# Tuning a minibinder against a phospholipase D-like protein

The target is a phospholipase D-like domain-containing protein from Bacteroidales, possibly a single domain of it. Its binding site spans several strands, an adjoining helical surface and the surrounding loops.

Target sequence: MYKRRLKGYASVGYKIQQSDSKDLFGVGQSAIFTGKNYQDSFFADLLNASKSIIISATKLWFAKRVPILELLAELSARGVEVIVFTRQLSDKDKMLLSGVQVNVKEKLSLHASIIDKSVVWYGSVNYLGYNAEDNHTMRIMESSIAEEVIEILYE

Starting binder sequence: QKKKKKKKSRSKENEERFERFLRRFRESGTSEDELSHEFFEFLLELIARNLSREEFAKFFRQFLRFIRRRR

Co-folded model of the target and the binder:
């Protein structure tokens, strides 16, 4: 039974975050998501950001991804520091990310997002691109872990 | 007393499982993307065993330090 639930856990990460169960994380603020079910929780974290957002996405893909670009621009305009790490930055994507600081690191391998230096998303999900169902991400609210991920990004 | 012993044994078992996970990949050429996927699967397996938030945070922190040392 539990092995079948593990393999069918496409939406469990979102459910764990909202459930009364504390068996996994004790406070319900940490969860595990797939590349298809992370989005509502991720956007909620972005909407609640008050200080900073750092997104590491090795590849940018903004075809028809207007909602996240608009949100990042709005947050930046409100004084939230928005920083993106990526491997390459085309002139087109530079214009789309107006108001966002972009750090280009050609050997960037980390997929992560850090909100307010306290919430960490980490995994194989591309937060600014395209994702398959078998991509994954973890969410944890731990400032010490946020600090470690930030250090890795700026190395 | 019986519950205490079982809980302590489970925590020691989780530590041993994580150490085996790290040993499996310590000398490998596994990419960071593959390592994060394997760590994701490892955590899912432990969630079914009632992984505590403290254990999750500890293993996540140790995993980040592990990938950092490989760089």
């Amino acid at each position: 039974m539990y092995k079948r639930r593990l393999k069918g856990y496409a939406s469990v990460g979102y459910k764990i975050q909202q459930s009364d169960s504390k068996d996994l994380f004790g406070v319900g603020q940490s969860a595990i998501f797939t590349g298809k079910n992370y989005q509502d929780s991720f956007f909620a974290d972005l909407l609640n950001a008050s200080k900073s957002i750092i997104i590491s996405a090795t590849k940018l893909w903004f075809a028809k991804r207007v909602p996240i670009l608009e949100l990042l621009a709005e947050l930046s305009a409100r004084g939230v520091e928005v920083i993106v790490f990526t491997r390459q930055l085309s002139d087109k994507d530079k214009m789309l990310l107006s108001g966002v600081q972009v750090n280009v690191k050609e050997k960037l391998s980390l997929h992560a997002s850090i909100i307010d230096k306290s919430v960490v998303w980490y995994g194989s999900v591309n937060y600014l691109g395209y994702n398959a169902e078998d991509n994954h991400t973890m969410r944890i609210m731990e400032s010490s872990i946020a600090e470690e991920v930030i250090e890795i990004l700026y190395e | 007393q019986k519950k205490k012993k079982k809980k302590k044994s489970r925590s020691k078992e989780n530590e041993e499982r994580f150490e085996r996970f790290l040993r499996r990949f310590r000398e490998s050429g596994t990419s960071e993307d593959e390592l994060s996927h394997e760590f994701f699967e490892f955590l899912l397996e432990l969630i079914a065993r009632n992984l505590s938030r403290e254990e999750f945070a500890k293993f996540f922190r140790q995993f980040l330090r592990f990938i950092r040392r490989r760089r």

The 71-residue binder meets the target mainly through its second and third helices. All structures and effects on binding come from computational prediction and scoring, not measurement. Each trial changes binder residues in the template, the best design so far.

## 1. Positions 51, 53 and 60

Problem: What follows from changing Leu51 to Trp in a loop, with Arg53 to Phe and Phe60 to Trp in helix 3?

Solution: The variant scores far below the template. Leu51 had no stable contact, but Arg53 formed a salt bridge with target Glu142, and Phe60 sat against target Tyr122, Met138, Ile140 and Ile145. Lost charge or excess bulk could matter, though the variant cannot be placed reliably.

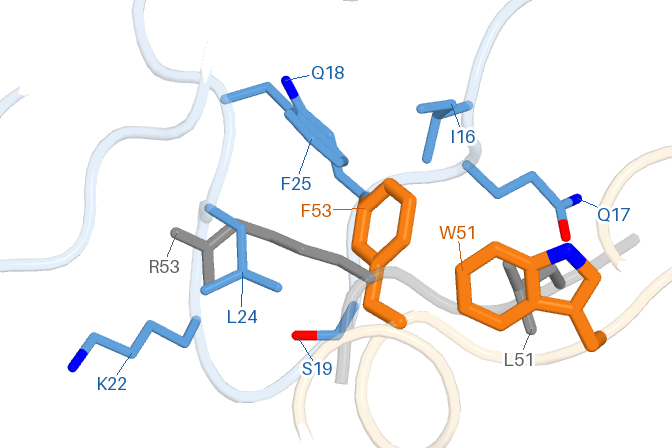
Arg53 to Phe and Leu51 to Trp, with old side chains gray, new ones orange, and target residues including Ile16, Leu24 and Phe25 blue. Here and below, any dashes link polar atoms that lie close in one sampled model; the text follows the consensus of the predictions, so the two can differ.

## 2. Positions 63 and 65

Problem: How do Phe63 to Thr and Arg65 to Leu fare in helix 3?

Solution: They are predicted to weaken binding. The small threonine loses the ring's contact with target Tyr122. Leucine still touches target Glu148 but cannot replace arginine's salt bridge. Either loss could be responsible.

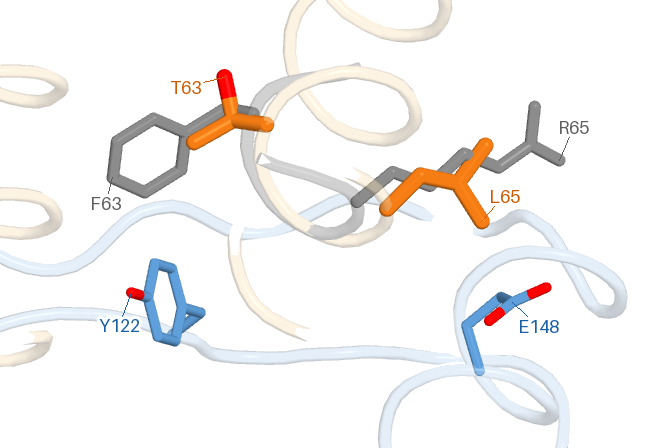
Arg65 to Leu and Phe63 to Thr, with target Tyr122 and Glu148.

## 3. Positions 39, 63 and 67

Problem: What about Phe39 to Leu in helix 2, with Phe63 to Tyr and Ile67 to Lys in helix 3?

Solution: The predicted effect is negative. Tyr63 adds a hydrogen bond to target Tyr122, but Lys67 only grazes that ring, where isoleucine had packed. Leu39 similarly loosens the contact with target Met138. The lost packing may outweigh the new bond.

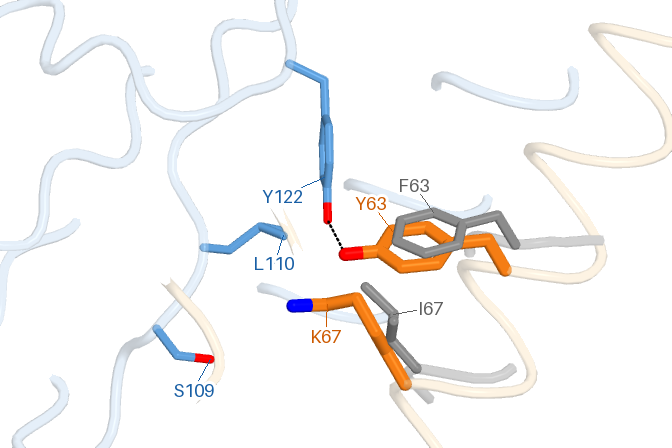
Ile67 to Lys and Phe63 to Tyr, with target Ser109, Leu110 and Tyr122.

## 4. Positions 48, 50 and 51

Problem: What comes of Ala48 to Val in helix 2, with Asn50 to His and Leu51 to Lys in the following loop?

Solution: This design is inferior by the score. None of the original residues had a stable contact, and only Val48 gains one, with target Ile16. The cost may be indirect, since binder Arg53 loses contact with target Phe25 and the Met141 backbone.

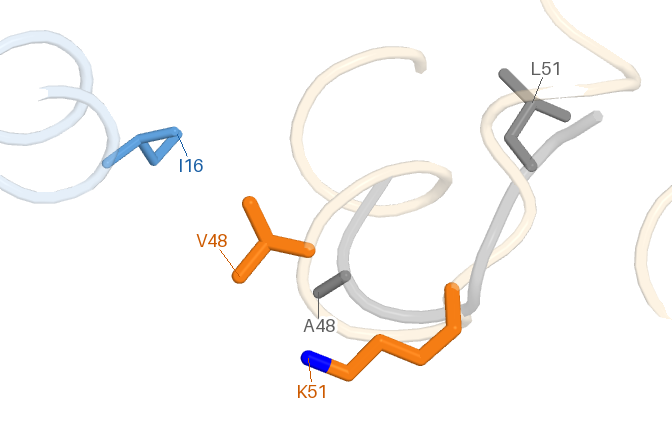
Ala48 to Val and Leu51 to Lys near target Ile16, with the old binder overlaid on the new pose.

## 5. Positions 39 and 60

Problem: How does the design respond to Phe39 to Thr and Phe60 to Asp?

Solution: Binding is predicted to weaken greatly, and no reliable arrangement emerges. Both rings lay against target Met138, with Phe60 also reaching the surrounding hydrophobic patch. Burying a charged aspartate there is probably costly, although the threonine may contribute.

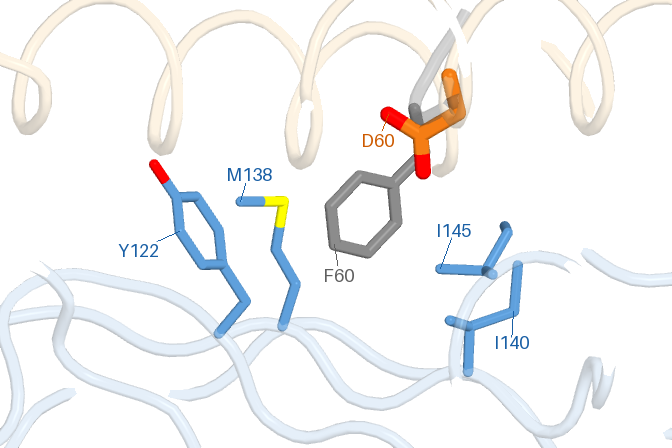
Phe60 to Asp, overlaid on the earlier pose, with target Tyr122, Met138, Ile140 and Ile145.

## 6. Position 32

Problem: What does the charge reversal Glu32 to Lys do in helix 2?

Solution: It scores below the template. Lysine still rests against target Ser109 but loses glutamate's hydrogen bond to it. Binder Asp33 also loses its bond to target His111, and binder Ser36 its packing on Tyr122, suggesting a local disturbance.

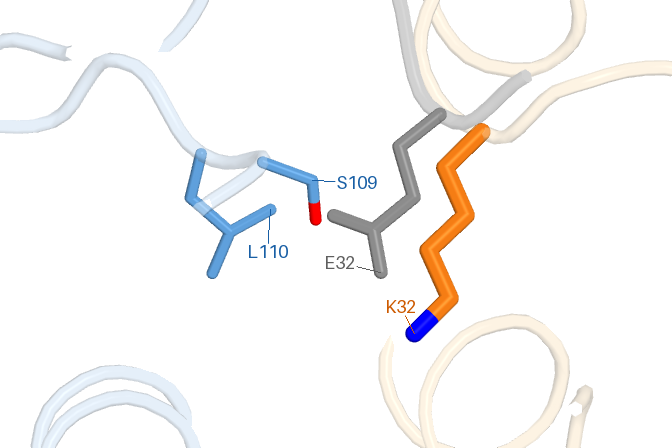
Glu32 to Lys, with target Ser109 and Leu110.

## 7. Position 32

Problem: What happens with Glu32 to Val?

Solution: The score is essentially unchanged, and the template stays. Valine also touches target Ser109 without a hydrogen bond, while binder Ser36 gains one to target Tyr122. Losing the Ser109 bond therefore seems insufficient to explain the lysine result.

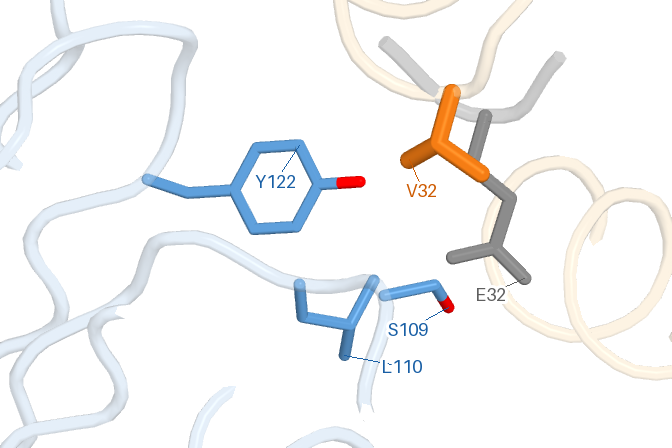
Glu32 to Val, with target Ser109, Leu110 and Tyr122.

## 8. Positions 32 and 48

Problem: How do Glu32 to Asn and Ala48 to Gly, both in helix 2, compare?

Solution: They are predicted to strengthen binding, and both enter the template. Asn32 only brushes target Ser109, where glutamate made a hydrogen bond, and position 48 still has no stable partner. The contacts do not explain the gain.

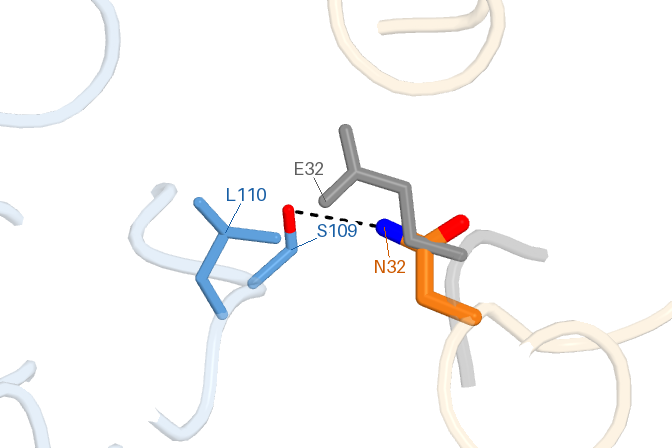
Glu32 to Asn, with target Ser109 and Leu110.

## 9. Positions 33, 36 and 40

Problem: What results from Asp33 to Glu, Ser36 to Thr and Phe40 to Met along helix 2?

Solution: The variant scores above the template and replaces it. As the binder shifts, the longer Glu33 trades contact with target Ser124 for a salt bridge to Arg87. Thr36 keeps serine's packing on target Tyr122 and adds a hydrogen bond to it. Flexible Met40 covers target Gly123, His136, Thr137 and Met138, much as phenylalanine did. The new polar pairings plausibly help, but no change is isolated.

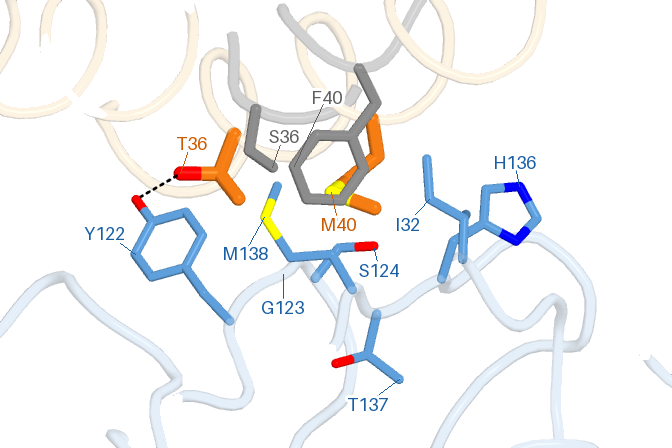
Phe40 to Met and Ser36 to Thr, with target residues including Tyr122, Gly123, His136 and Met138.

## 10. Position 44

Problem: What is the effect of Leu44 to Phe in helix 2?

Solution: The predicted effect is strongly negative. Leucine fitted against target Ile32, Thr34 and His136. Phenylalanine loses Thr34, and binder His37 loses its bond to the target Asp134 backbone. The rigid ring may fit poorly enough to unsettle its neighbours.

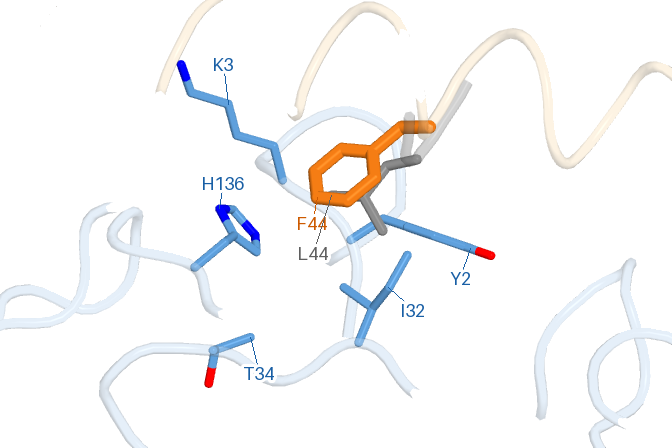
Leu44 to Phe, with target residues including Ile32, Thr34 and His136.

## 11. Positions 37, 60 and 71

Problem: How do His37 to Lys in helix 2, Phe60 to Tyr and the terminal Arg71 to Gly fare?

Solution: The design is far inferior by the score. Lys37 replaces a backbone hydrogen bond to target Asp134 with a salt bridge, and position 71 remains unengaged. Tyr60 bonds to the target Tyr122 backbone but loses Val120, Ile140 and Ile145. Its hydroxyl may draw the ring away from that hydrophobic patch, though the other changes could contribute.

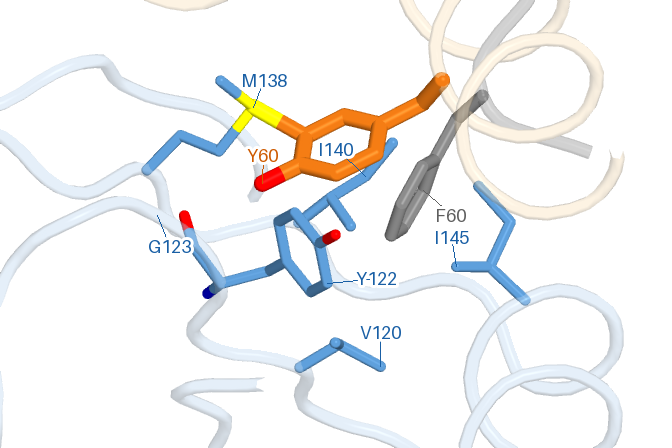
Phe60 to Tyr, with target residues including Val120, Tyr122, Ile140 and Ile145.

## 12. Positions 41, 64 and 68

Problem: What follows from Glu41 to Arg in helix 2, with Leu64 to Ile and Arg68 to Asn in helix 3?

Solution: Predicted binding weakens sharply. The binder shifts, Arg41 loses the hydrogen bond to target His136, and Ile64 no longer reaches target Val149. Short, neutral Asn68 gives up salt bridges to target Glu151 and Glu155. Any of these losses could matter.

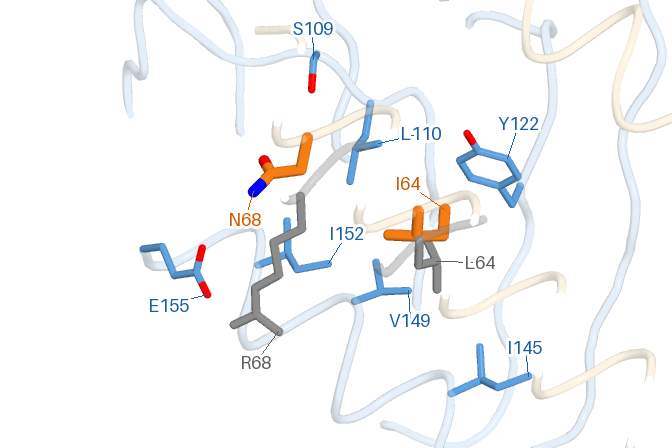
Leu64 to Ile and Arg68 to Asn, with target residues including Tyr122, Val149, Ile152 and Glu155.

## 13. Positions 41, 43 and 68

Problem: What about Glu41 to Tyr and Leu43 to Phe in helix 2, with Arg68 to Gln?

Solution: The variant scores far below the template. Tyr41 leaves target His136 for Tyr2, Arg5 and Leu6, while position 43 moves from target Ile32 to Met138. Gln68 still touches target Ile152 but forms no salt bridges. The same polar links vanished in trial 12, suggesting that at least some are valuable.

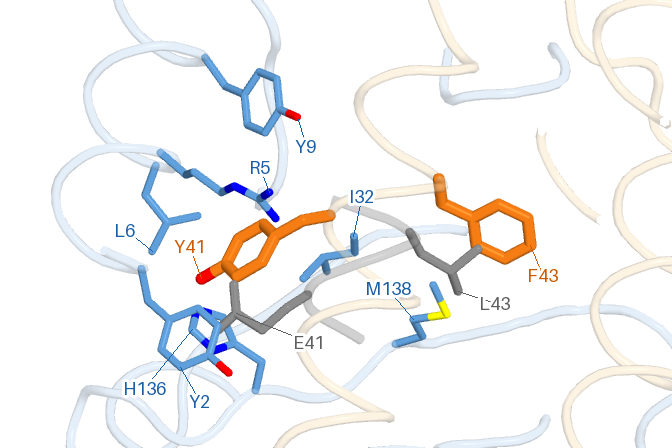
Glu41 to Tyr and Leu43 to Phe, with target residues including Tyr2, Arg5, Leu6 and Met138.

## 14. Positions 40, 41 and 65

Problem: How does the design respond to Met40 to Glu, Glu41 to Asp and Arg65 to Glu?

Solution: It scores about level with the template, which is kept. Glu40 gives up packing on target Thr137 and Met138 but hydrogen-bonds to Ser124. The shorter Asp41 loses target His136, and Glu65 puts a like charge beside target Glu148, formerly a salt-bridge partner. The new bonds may offset these costs.

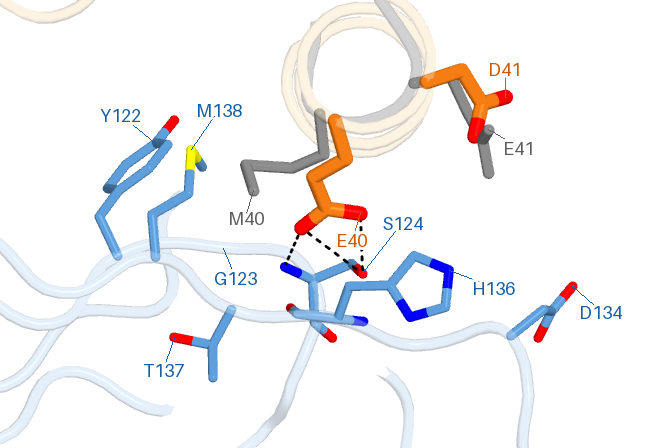
Met40 to Glu and Glu41 to Asp, with target residues including Ser124, His136 and Met138.

## 15. Positions 39 and 57

Problem: What comes of Phe39 to Glu in helix 2 and Ala57 to Gly in helix 3?

Solution: The predicted effect is large and negative. The binder shifts, and Glu39 loses the ring's contact with target Met138. Position 57 only skims the target before and after. Lost hydrophobic packing and glycine's tendency to loosen helices are both plausible causes.

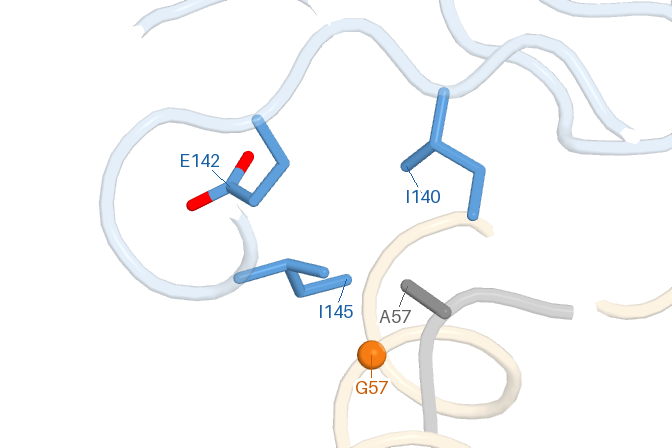
Ala57 to Gly, with target Ile140, Glu142 and Ile145.

## 16. Positions 57, 60 and 61

Problem: What do Ala57 to Phe, Phe60 to Val and Arg61 to Ala do in helix 3?

Solution: The predicted effect is neutral, so the template stays. Val60 keeps target Met138, Ile140 and Ile145 but loses Val120 and Tyr122, and Ala61 loses target Ile145. Phe57 now lies against target Ser30, Ile140 and Glu142, perhaps compensating for its smaller neighbours.

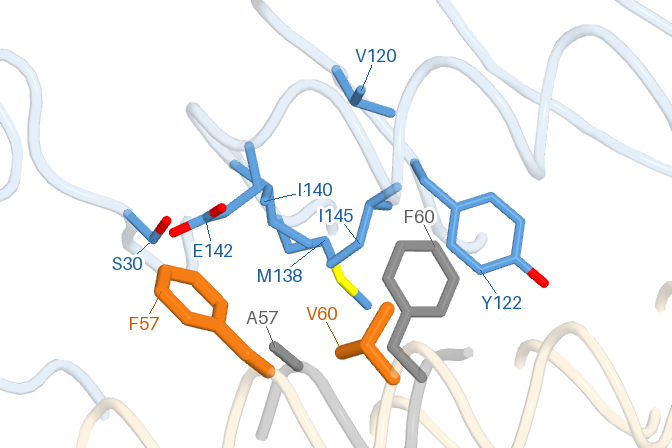
Phe60 to Val and Ala57 to Phe, with target residues including Ser30, Met138, Ile140 and Ile145.

## 17. Position 43

Problem: How does Leu43 to Tyr fare?

Solution: It is inferior by the score. Tyrosine keeps target Ile32 and adds Met138, but binder Glu41 loses its bond to target His136, and binder Glu33 its packing on Ser109. Accommodating the larger ring may disturb the rest of helix 2.

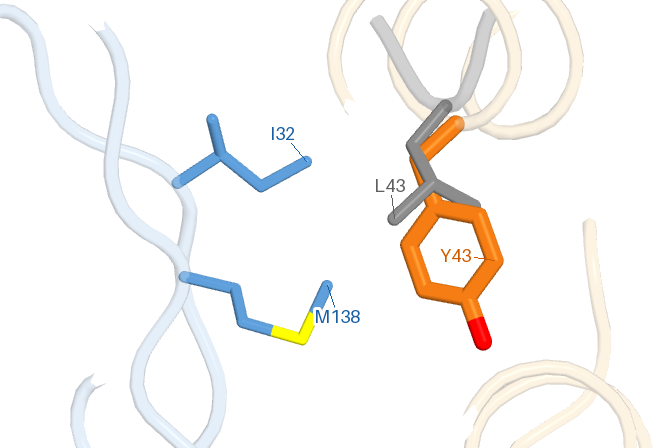
Leu43 to Tyr, with target Ile32 and Met138.

## 18. Position 56

Problem: What is the effect of Phe56 to Met in helix 3?

Solution: It is predicted to strengthen binding and joins the template. Phenylalanine touched target Ser30, Ile32, Met138 and Ile140, whereas methionine keeps only Ile32 and Met138. A flexible chain may fit this hydrophobic surface more easily, though the contacts alone do not explain the gain.

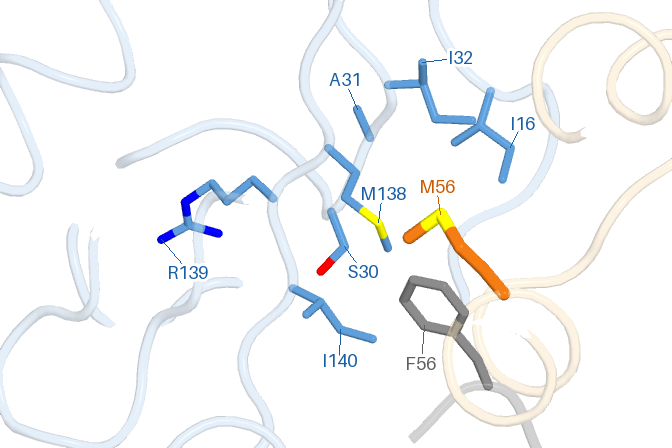
Phe56 to Met, with target residues including Ser30, Ile32, Met138 and Ile140.

## 19. Position 44

Problem: What happens with Leu44 to Met?

Solution: The score barely moves, and the template is kept. Methionine retains target Ile32 and His136 but loses Tyr14 and Thr34. Phenylalanine also lost Thr34 in trial 10, so its penalty more likely reflects bulk or rigidity than that missing contact.

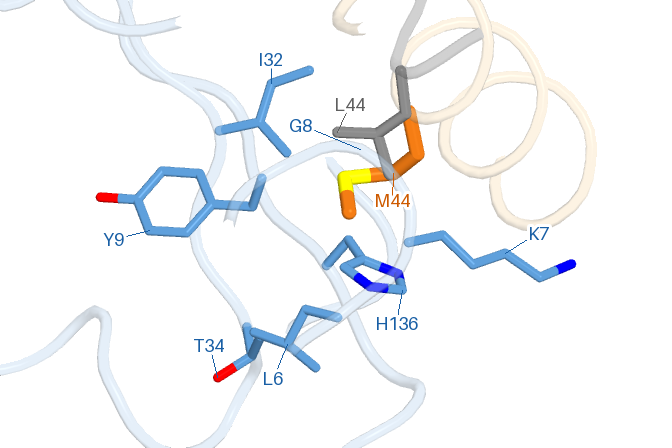
Leu44 to Met, with target residues including Ile32, Thr34 and His136.

## What this target wants from a binder

The best design comes from trial 18 and scores far above the start. It carries Glu32 to Asn, Asp33 to Glu, Ser36 to Thr, Phe40 to Met, Ala48 to Gly and Phe56 to Met.

Final binder sequence: QKKKKKKKSRSKENEERFERFLRRFRESGTSNEELTHEFMEFLLELIGRNLSREEMAKFFRQFLRFIRRRR

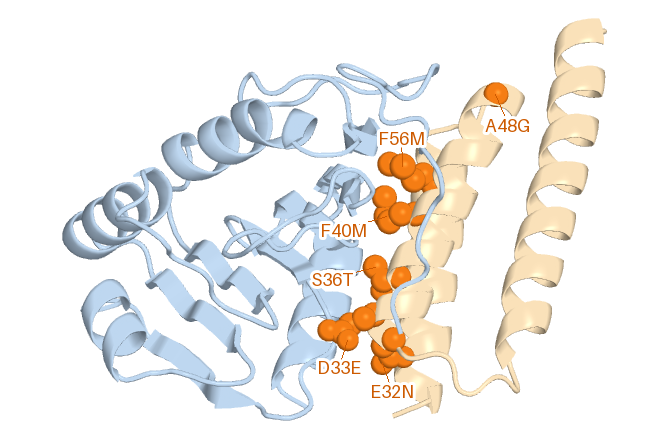
The final complex, with the target pale blue, the binder pale orange and side chains that differ from the start as orange spheres.

The predictions favor a hydrophobic centre. Binder Phe60 covers target Val120, Tyr122, Met138, Ile140 and Ile145, while binder Phe63 and Leu64 also meet Tyr122. Around target Ile32, they favor nonaromatic binder side chains: leucine at 43, leucine or methionine at 44, and methionine at 56.

Around this centre, the favored design has matched polar partners. Binder Asn32, Glu33 and Thr36 pair with target Ser109, Arg87 and Tyr122, respectively. Binder His37 and Glu41 bond to the target's Asp134 backbone and His136, and binder Arg68 bridges target Glu151 and Glu155. Binder positions 40 and 65 appear more adaptable.

The predictions argue most directly against binder Lys32, Tyr43 and Phe44, each tested alone. Combined changes also suggest avoiding Asp, Tyr or Trp at 60, replacing Phe39 or Phe63, and removing the positive charge at 68.